Client: A phenylalanine stands out on one helix of my target, an ankyrin repeat domain-containing protein from the spotted fever group. How does my 90-residue minibinder meet it?

The target sequence: MTVFHTALTAQHFDIAAFLIENGADPNYVTGDNMTYLEICTFLYLNIAMVTKLFAYGANPDILDPDGQMVRQGSNL

The starting design: MKVRFLKNVNYKALASARIPVDSIEFEILKRLWRRRFGVDLDKVARILKKYEESGEEREAVVEDSGKIIFVISYKKGYVNIDKVRVKDLN

Predicted starting complex, target first:
Amino acid sequence: MTVFHTALTAQHFDIAAFLIENGADPNYVTGDNMTYLEICTFLYLNIAMVTKLFAYGANPDILDPDGQMVRQGSNL
Amino acid sequence: MKVRFLKNVNYKALASARIPVDSIEFEILKRLWRRRFGVDLDKVARILKKYEESGEEREAVVEDSGKIIFVISYKKGYVNIDKVRVKDLN
């Protein structure tokens, strides 16, 4: 577990923001196959951290660089 | 994963976020929600907006295996997303 991931798990978001600003990899994929963007979005709903990660190069779309997305069956 | 549009949803929020639909934050969230859950947040927001305009306000309840995990609402150009405490759903 990276230092950044440890800060997120402890919900020390000021420390997490500092680490991203100082070279932590924003595109690291955890052992649970979740990106930091997904963790901040779905576990914590911390939009400030989502925005911070994106500003420092986090990629919200990792499935297909040509823009193809996995289509899921939804009633939407 | 299933989305239903319900009135008077009773739940307890663990976390909450309020996002303008015309923001970069919402564009990021649309991609993450599609990738993770297959949920089209843009469509959800459009449906909720129509309910608001009609005066019949509803919330979008996001369920996984019969458990509510998020509740989404819309008002005046903002989407509100609440993460639901699973223990408090039933």
């Amino acid at each position: 577990m990276t230092v950044f991931h440890t800060a997120l798990t402890a919900q020390h978001f000021d420390i997490a923001a500092f680490l991203i600003e100082n070279g932590a990899d924003p595109n690291y994929v955890t052992g649970d196959n979740m990106t930091y963007l997904e963790i901040c979005t779905f576990l914590y709903l911390n939009i400030a951290m989502v925005t911070k990660l994106f500003a420092y190069g986090a990629n919200p779309d990792i499935l297909d660089p040509d823009g193809q997305m996995v289509r899921q069956g939804s009633n939407l | 994963m299933k989305v239903r549009f319900l009135k008077n949803v009773n739940y307890k929020a663990l976390a909450s976020a309020r996002i303008p639909v015309d923001s970069i934050e919402f564009e990021i969230l649309k991609r993450l929600w599609r990738r993770r859950f297959g949920v089209d947040l843009d469509k959800v927001a459009r449906i909720l907006k129509k309910y608001e305009e009609s005066g019949e306000e509803r919330e979008a309840v996001v369920e996984d295996s019969g458990k509510i995990i998020f509740v989404i609402s819309y008002k005046k150009g903002y989407v509100n997303i609440d993460k639901v405490r699973v223990k408090d759903l039933n």

Consultant: Every structure and binding change here comes from a model that predicts and rates interfaces, not from measurement. That residue is target Phe42. Leu32, Trp33, Arg36 and Phe37 of the binder's first helix surround it, along with Phe70 from the fourth strand. The same helix reaches target Ile47, Phe54 and Pro60, while the binder's strands cover target Leu45.

Client: All my swaps are in the binder. What about Arg31 to Trp, Arg34 to Thr and Arg36 to Tyr, along that helix?

Consultant: They are expected to hurt badly. Arg31 originally forms a salt bridge with target Asp61, Arg36 lies against target Phe42, and Arg34 has no steady partner. The variant cannot be placed reliably, so the lost charge pair is only a suspect.

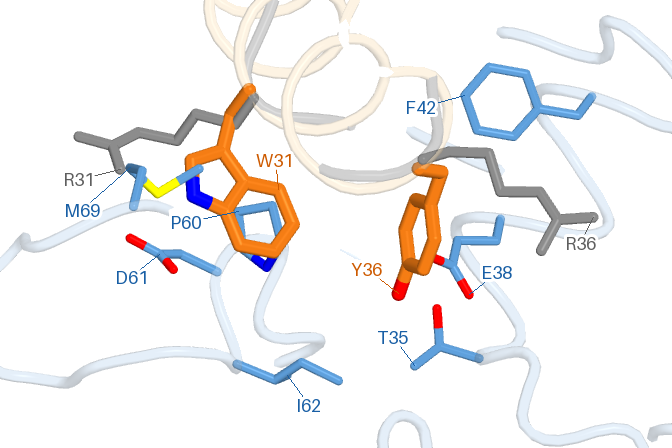
Arg36 to Tyr and Arg31 to Trp on the earlier pose near target Phe42 and Asp61, with old side chains gray, new ones orange and target residues blue. Throughout, dashed lines are the polar contacts of just the one model drawn; only those that persist from model to model count as bonds in the text.

Client: And Arg31 to Ser with Arg36 to Lys?

Consultant: That scores below the start. Lys36 stays against target Phe42 and pairs with target Glu38, but little Ser31 loses the bridge to target Asp61 and only grazes Pro60. Binder Arg35 takes over that bridge, apparently without making up for the lost packing.

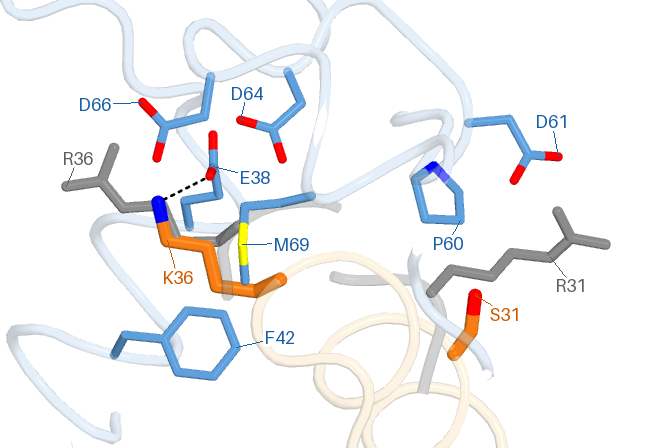
Arg36 to Lys and Arg31 to Ser, with target Glu38, Phe42, Pro60 and Asp61.

Client: Suppose the step is Ile24 to Met, Arg36 to Gln and Phe70 to Leu.

Consultant: You get a far poorer predicted binder. The original residues cover target Phe54, Phe42 and Leu45. Reshaping that much packing may spoil the fit, but there is no dependable pose to show how.

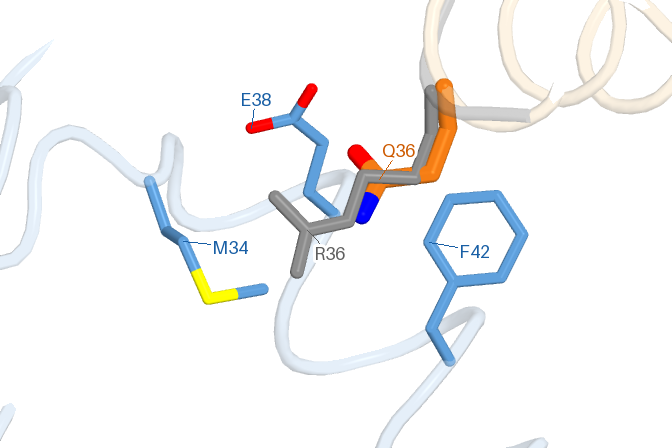
Arg36 to Gln on the earlier pose, beside target Met34, Glu38 and Phe42.

Client: How about Glu25 to Leu, Ile28 to Val and Arg36 to Leu?

Consultant: This scores far below the start. These helix positions originally meet target Ile47, Phe54 and Phe42, respectively. The replacements are all hydrophobic, like those partners, yet no convincing complex emerges, and the cause stays open.

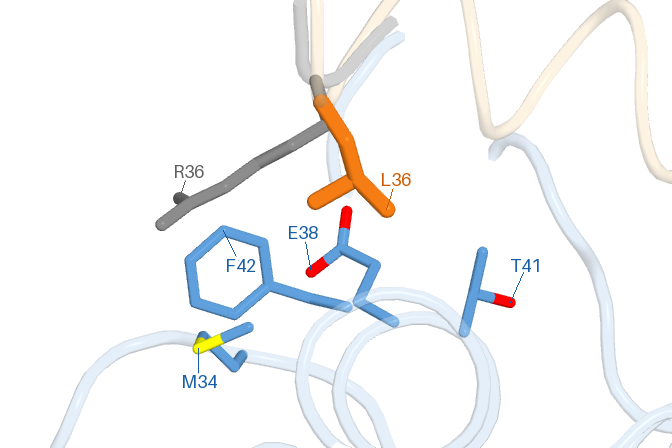
Arg36 to Leu, with target Met34, Glu38, Thr41 and Phe42.

Client: What do Ser16 to Glu and Arg35 to Tyr do?

Consultant: They are expected to hurt. Position 16, on the second strand, skims target Leu45 either way. On the helix, Tyr35 keeps arginine's contact with target Leu63 and adds target Asp64 and Met69, so the contacts don't explain the decline.

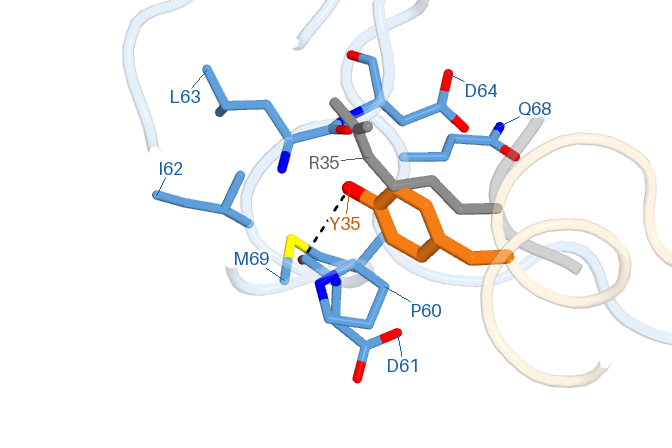
Arg35 to Tyr, with target Leu63, Asp64 and Met69.

Client: And Trp33 to Val with Lys83 to Arg?

Consultant: That makes a poorer predicted binder. Val33 still touches target Phe42, and Arg83, on the fifth strand, keeps lysine's hydrogen bond to that residue's backbone. However, it leaves target Leu43, and binder Leu29 and Phe70 lose contacts too, suggesting a looser fit.

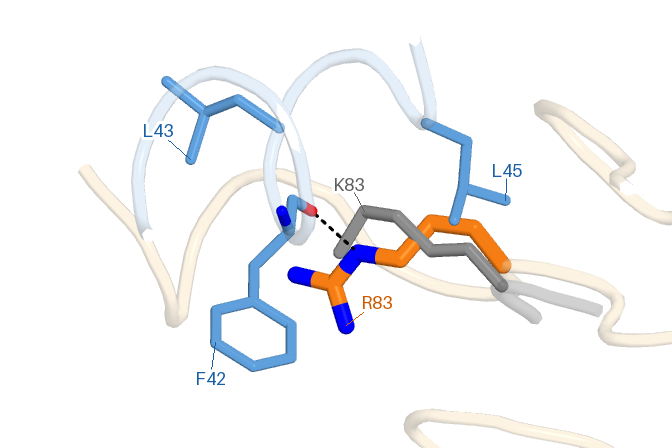
Lys83 to Arg, with target Phe42, Leu43 and Leu45.

Client: What about Phe5 to Tyr, Glu25 to Ala and Arg31 to Glu?

Consultant: Together they score far below the start. Glu31 puts a negative charge beside target Asp61, probably turning attraction into repulsion. Ala25 only brushes target Ile47, where glutamate packs, and position 5 has no steady contact either way. The charge reversal is plausible as the cause, but isn't isolated.

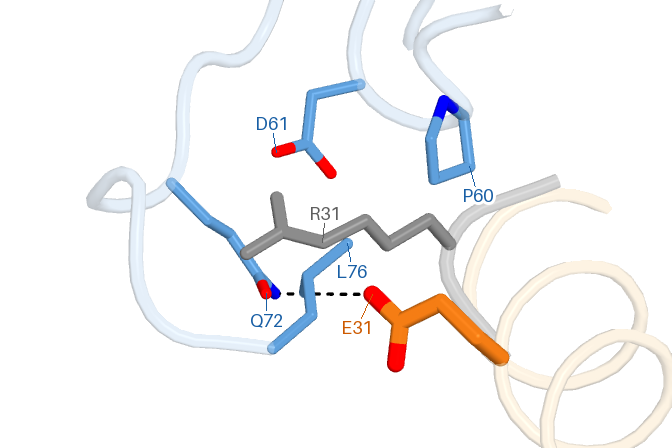
Arg31 to Glu, with target Pro60 and Asp61.

Client: How do Glu25 to Asp and Leu29 to Glu fare?

Consultant: They are expected to help, and both carry forward. Each helix position keeps its contact with target Ile47 and gains a hydrogen bond: Asp25 to target Thr51, and Glu29 to target Thr41. Threonine hydroxyls can donate to carboxylates, which may be why acids suit this otherwise greasy patch. Binder Ala17, Ile19 and Ile28 also gain packing, though Arg35 leaves target Leu63.

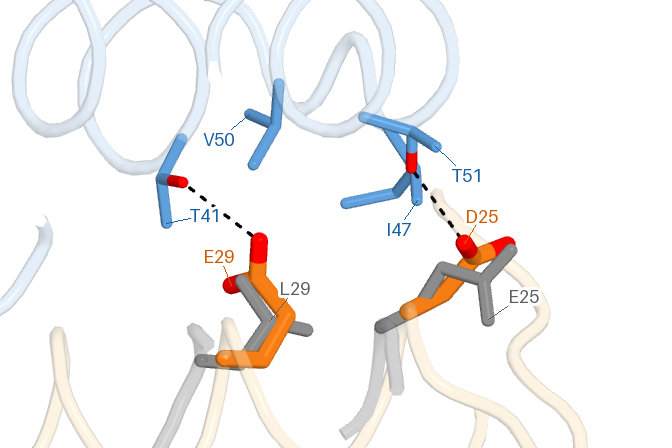
Leu29 to Glu and Glu25 to Asp, with target Thr41, Ile47 and Thr51.

Client: From there, what about Glu29 to Arg and Phe37 to Ile?

Consultant: The pair scores far below the best design so far. Ile37 still meets target Phe42, but Arg29 loses the hydrogen bond to target Thr41 and makes only glancing contacts. Binder Asp25 and Lys83 lose their hydrogen bonds as well, so the long, positive side chain may unsettle the wider interface.

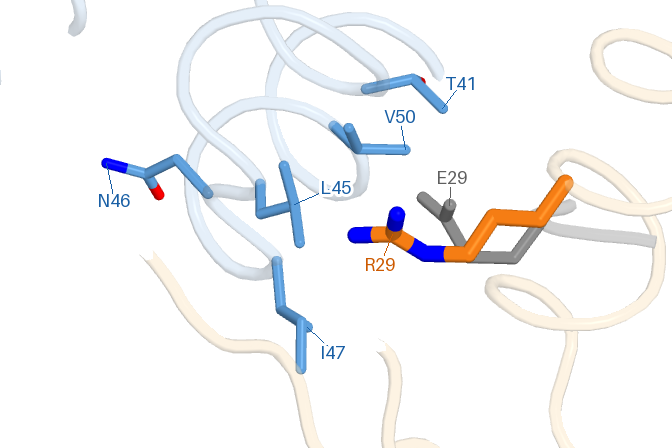
Glu29 to Arg, with target Thr41, Leu45, Ile47 and Val50.

Client: Consider Val3 to Phe, Ala17 to Ile and Arg35 to Ile.

Consultant: That is a much poorer predicted binder. Beforehand, loop residue Val3 touches target Leu76, strand residue Ala17 sits against target Leu45 and Ile47, and Arg35 hydrogen-bonds to target Ile62's backbone. Isoleucine's side chain cannot make that bond, and added bulk may crowd the other sites, but the variant's placement is uncertain.

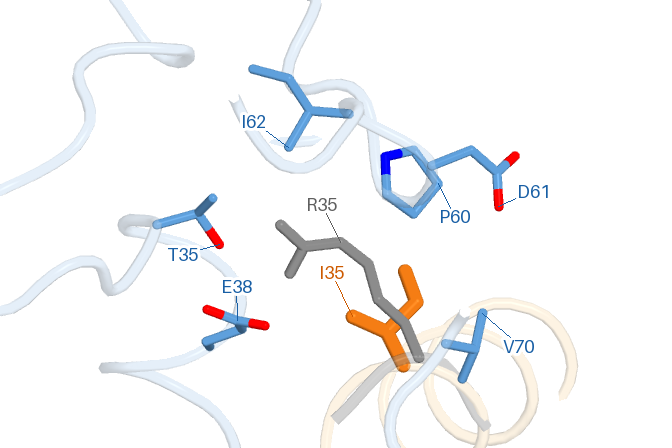
Arg35 to Ile on the earlier pose, near target Glu38, Asp61 and Ile62.

Client: And Ala15 to Leu, Asp25 to Gly and Lys83 to Tyr?

Consultant: This step is expected to hurt greatly. It enlarges a strand residue facing target Leu45 and removes the side chains bonding to target Thr51 and the Phe42 backbone. Glycine also tends to destabilize helices. Without a trustworthy pose, these explanations remain guesses.

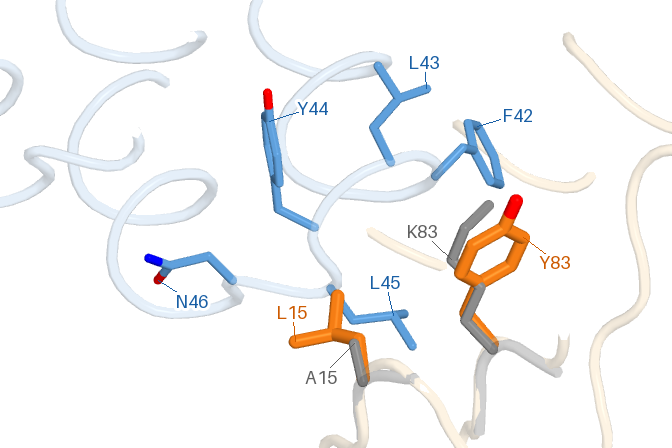
Ala15 to Leu and Lys83 to Tyr on the earlier pose, near target Phe42, Leu43 and Leu45.

Client: What happens with Phe5 to Met and Leu32 to Tyr?

Consultant: The result scores far below the best design so far. Phe5, on the first strand, has no steady partner, whereas Leu32 nestles among target Leu37, Phe42 and Pro60. Tyrosine may be too large or polar there, though the model settles on no clear arrangement.

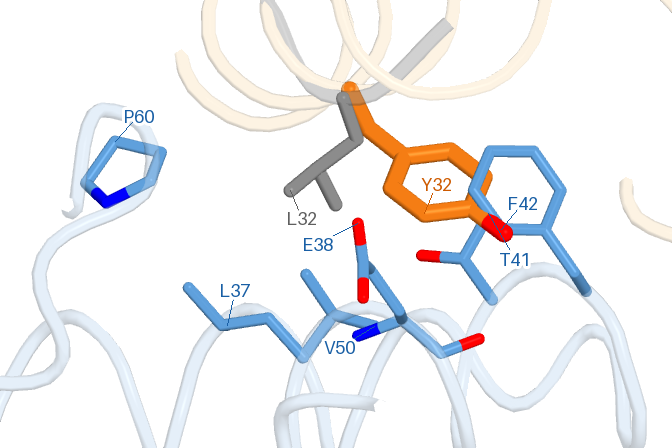
Leu32 to Tyr on the earlier pose, among target Leu37, Phe42 and Pro60.

Client: How about Asp40 to His and Ile69 to Ala?

Consultant: That gives a better predicted binder, so both swaps stay. In a binder loop, Asp40 grazes target Leu76, and His40 extends that light touch to target Ser74 and Asn75. Strand position 69 has no steady contact before or after. Binder Lys83 trades packing against target Leu43 for a hydrogen bond to its backbone. The benefit may be indirect, since the swapped residues' contacts explain little.

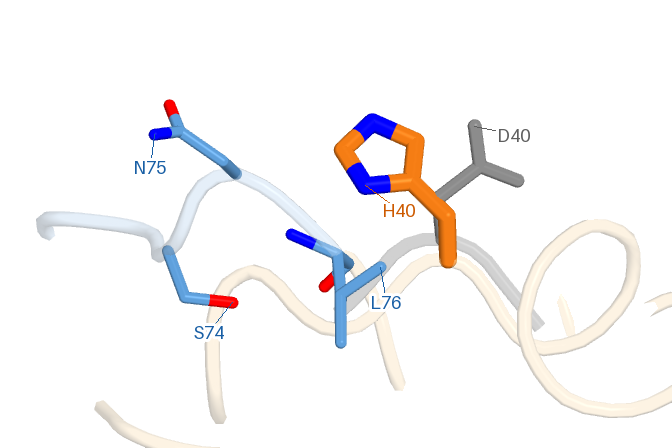
Asp40 to His, with target Ser74, Asn75 and Leu76.

Client: Then Arg31 to His with His40 to Ile?

Consultant: Those are expected to hurt severely. Histidine is shorter than arginine and mostly neutral, so it is probably a poor substitute against target Pro60 and Asp61. His40 has only faint contacts to lose, but neither new residue can be located with confidence.

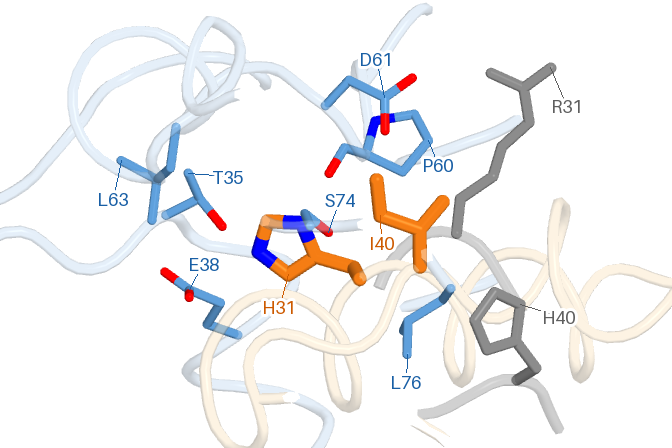
Arg31 to His and His40 to Ile, with target Pro60, Asp61, Ser74 and Leu76.

Client: What about Phe5 to Tyr and Asp25 to Tyr?

Consultant: They score far below the best design so far. Tyr25 rests against target Ile47 and Val50 but gives up the hydrogen bond to Thr51. Phe5 by now touches target Leu76, and Tyr5 doesn't. Either loss could matter.

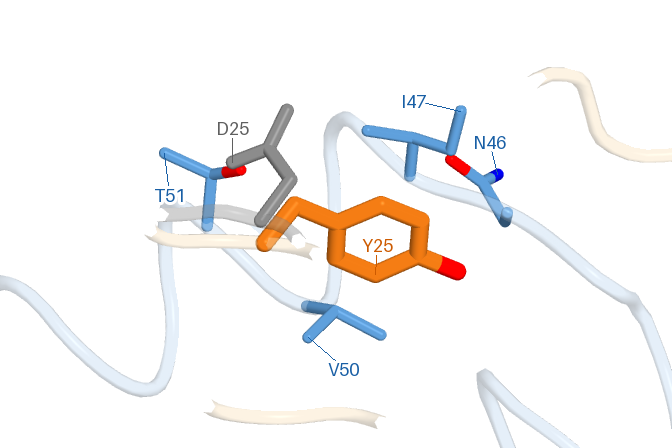
Asp25 to Tyr, with target Ile47, Val50 and Thr51.

Client: And Ala15 to Val with Arg35 to Leu?

Consultant: A far poorer predicted binder results. Going in, Ala15 touches target Leu45, while Arg35 pairs with target Glu38 and bonds to target Ile62's backbone. Leucine's side chain can make neither polar interaction, which may explain why no reliable complex appears.

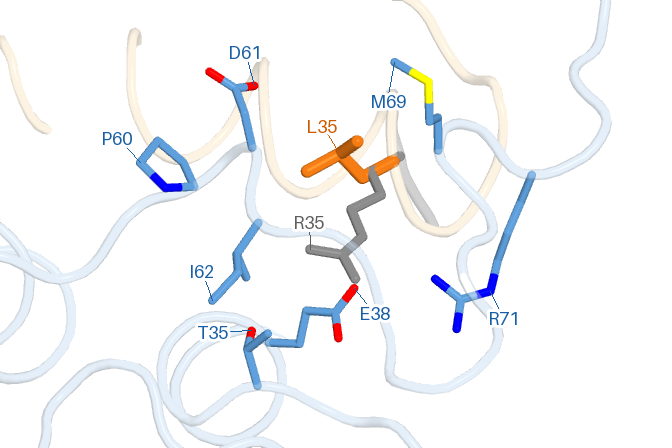
Arg35 to Leu on the earlier pose, near target Glu38 and Ile62.

Client: What about Ala15 to Val, Phe37 to Ile and Val39 to Ile?

Consultant: This scores above the best design so far, and all three swaps are kept. Val15 maintains the contact with target Leu45, and Ile37 the one with target Phe42, while loop position 39 loses its faint touch on target Leu76. Binder Trp33 gains target Thr41 and binder Arg36 gains target Met34, though Phe70 leaves target Leu45. That suggests useful repacking. Since Val15 and Ile37 are tolerated here, their earlier companions, Leu35 and Arg29, look like the likelier causes of those setbacks.

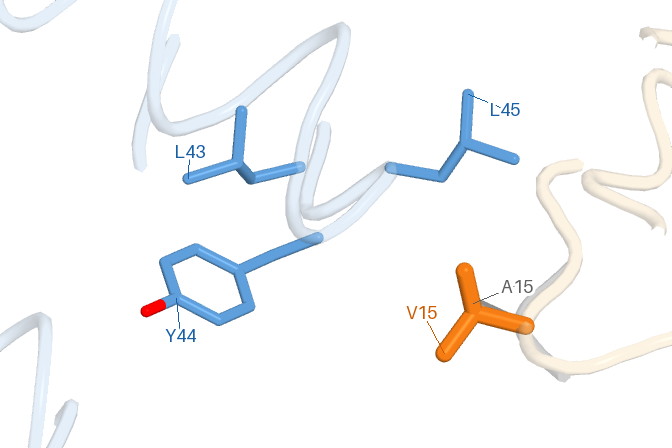
Ala15 to Val, with target Leu43, Tyr44 and Leu45.

Client: How do Glu29 to Leu and Arg34 to Phe fare?

Consultant: They are expected to hurt considerably. Leu29 keeps target Ile47 but loses both the hydrogen bond and the packing with target Thr41. Position 34 merely shifts a glancing contact from target Gln68 to Arg71. This again points to the value of Glu29, without isolating it.

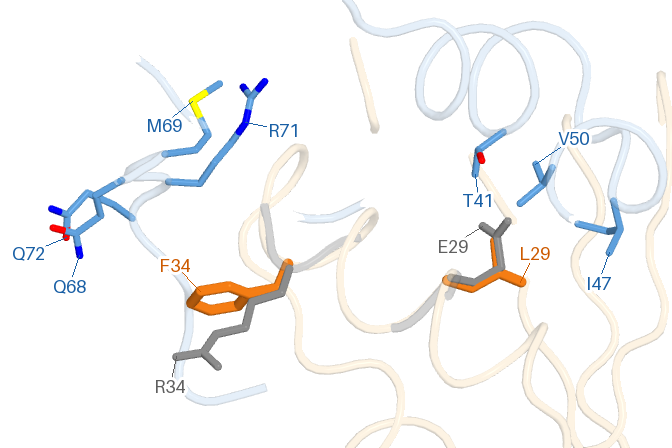
Glu29 to Leu and Arg34 to Phe, with target Thr41, Ile47, Gln68 and Arg71.

Client: Which design comes out best overall?

Consultant: The one combining Ala15 to Val, Glu25 to Asp, Leu29 to Glu, Phe37 to Ile, Val39 to Ile, Asp40 to His and Ile69 to Ala. It is a far better predicted binder than the start, with a confidently modelled interface.

Its sequence: MKVRFLKNVNYKALVSARIPVDSIDFEIEKRLWRRRIGIHLDKVARILKKYEESGEEREAVVEDSGKIAFVISYKKGYVNIDKVRVKDLN

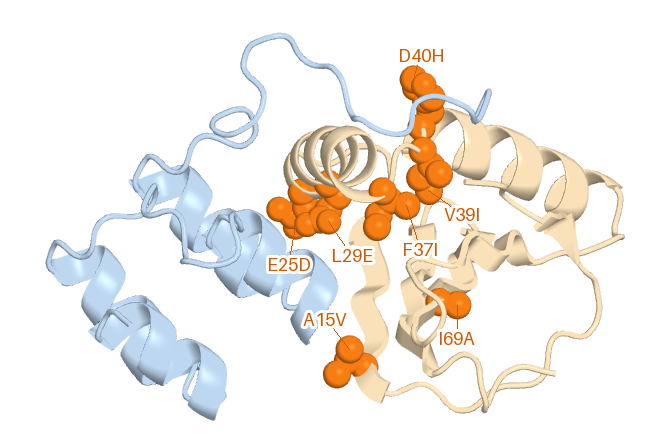
The whole final complex, with the target pale blue, the binder pale orange and side chains that differ from the start as orange spheres.

Client: So what does this target want from a binder?

Consultant: The predictions favor a hydrophobic face with well-placed polar partners. Binder Leu32, Trp33, Ile37 and Phe70 enclose target Phe42, joined by Arg36, which also pairs with target Glu38. On the strands, binder Val15, Ala17, Ile19 and Ile81 cover the target's Leu45 and Ile47 patch, while binder Ile24 and Ile28 meet target Phe54.

Among polar groups, they favor Asp25 and Glu29 facing target Thr51 and Thr41, and Lys83 donating hydrogen bonds to the target backbone at Phe42 and Leu43. They also favor keeping binder Arg31 and Arg35. Every step replacing either scores lower, although always alongside other swaps, and in the final model these arginines lie against target Pro60 and Leu63 without their earlier salt bridges.

With the same caution about combined swaps, the predictions argue against an acid facing target Asp61, tyrosine at binder position 32, and trading the hydrogen bonds to the target's threonines for bulkier or greasier side chains.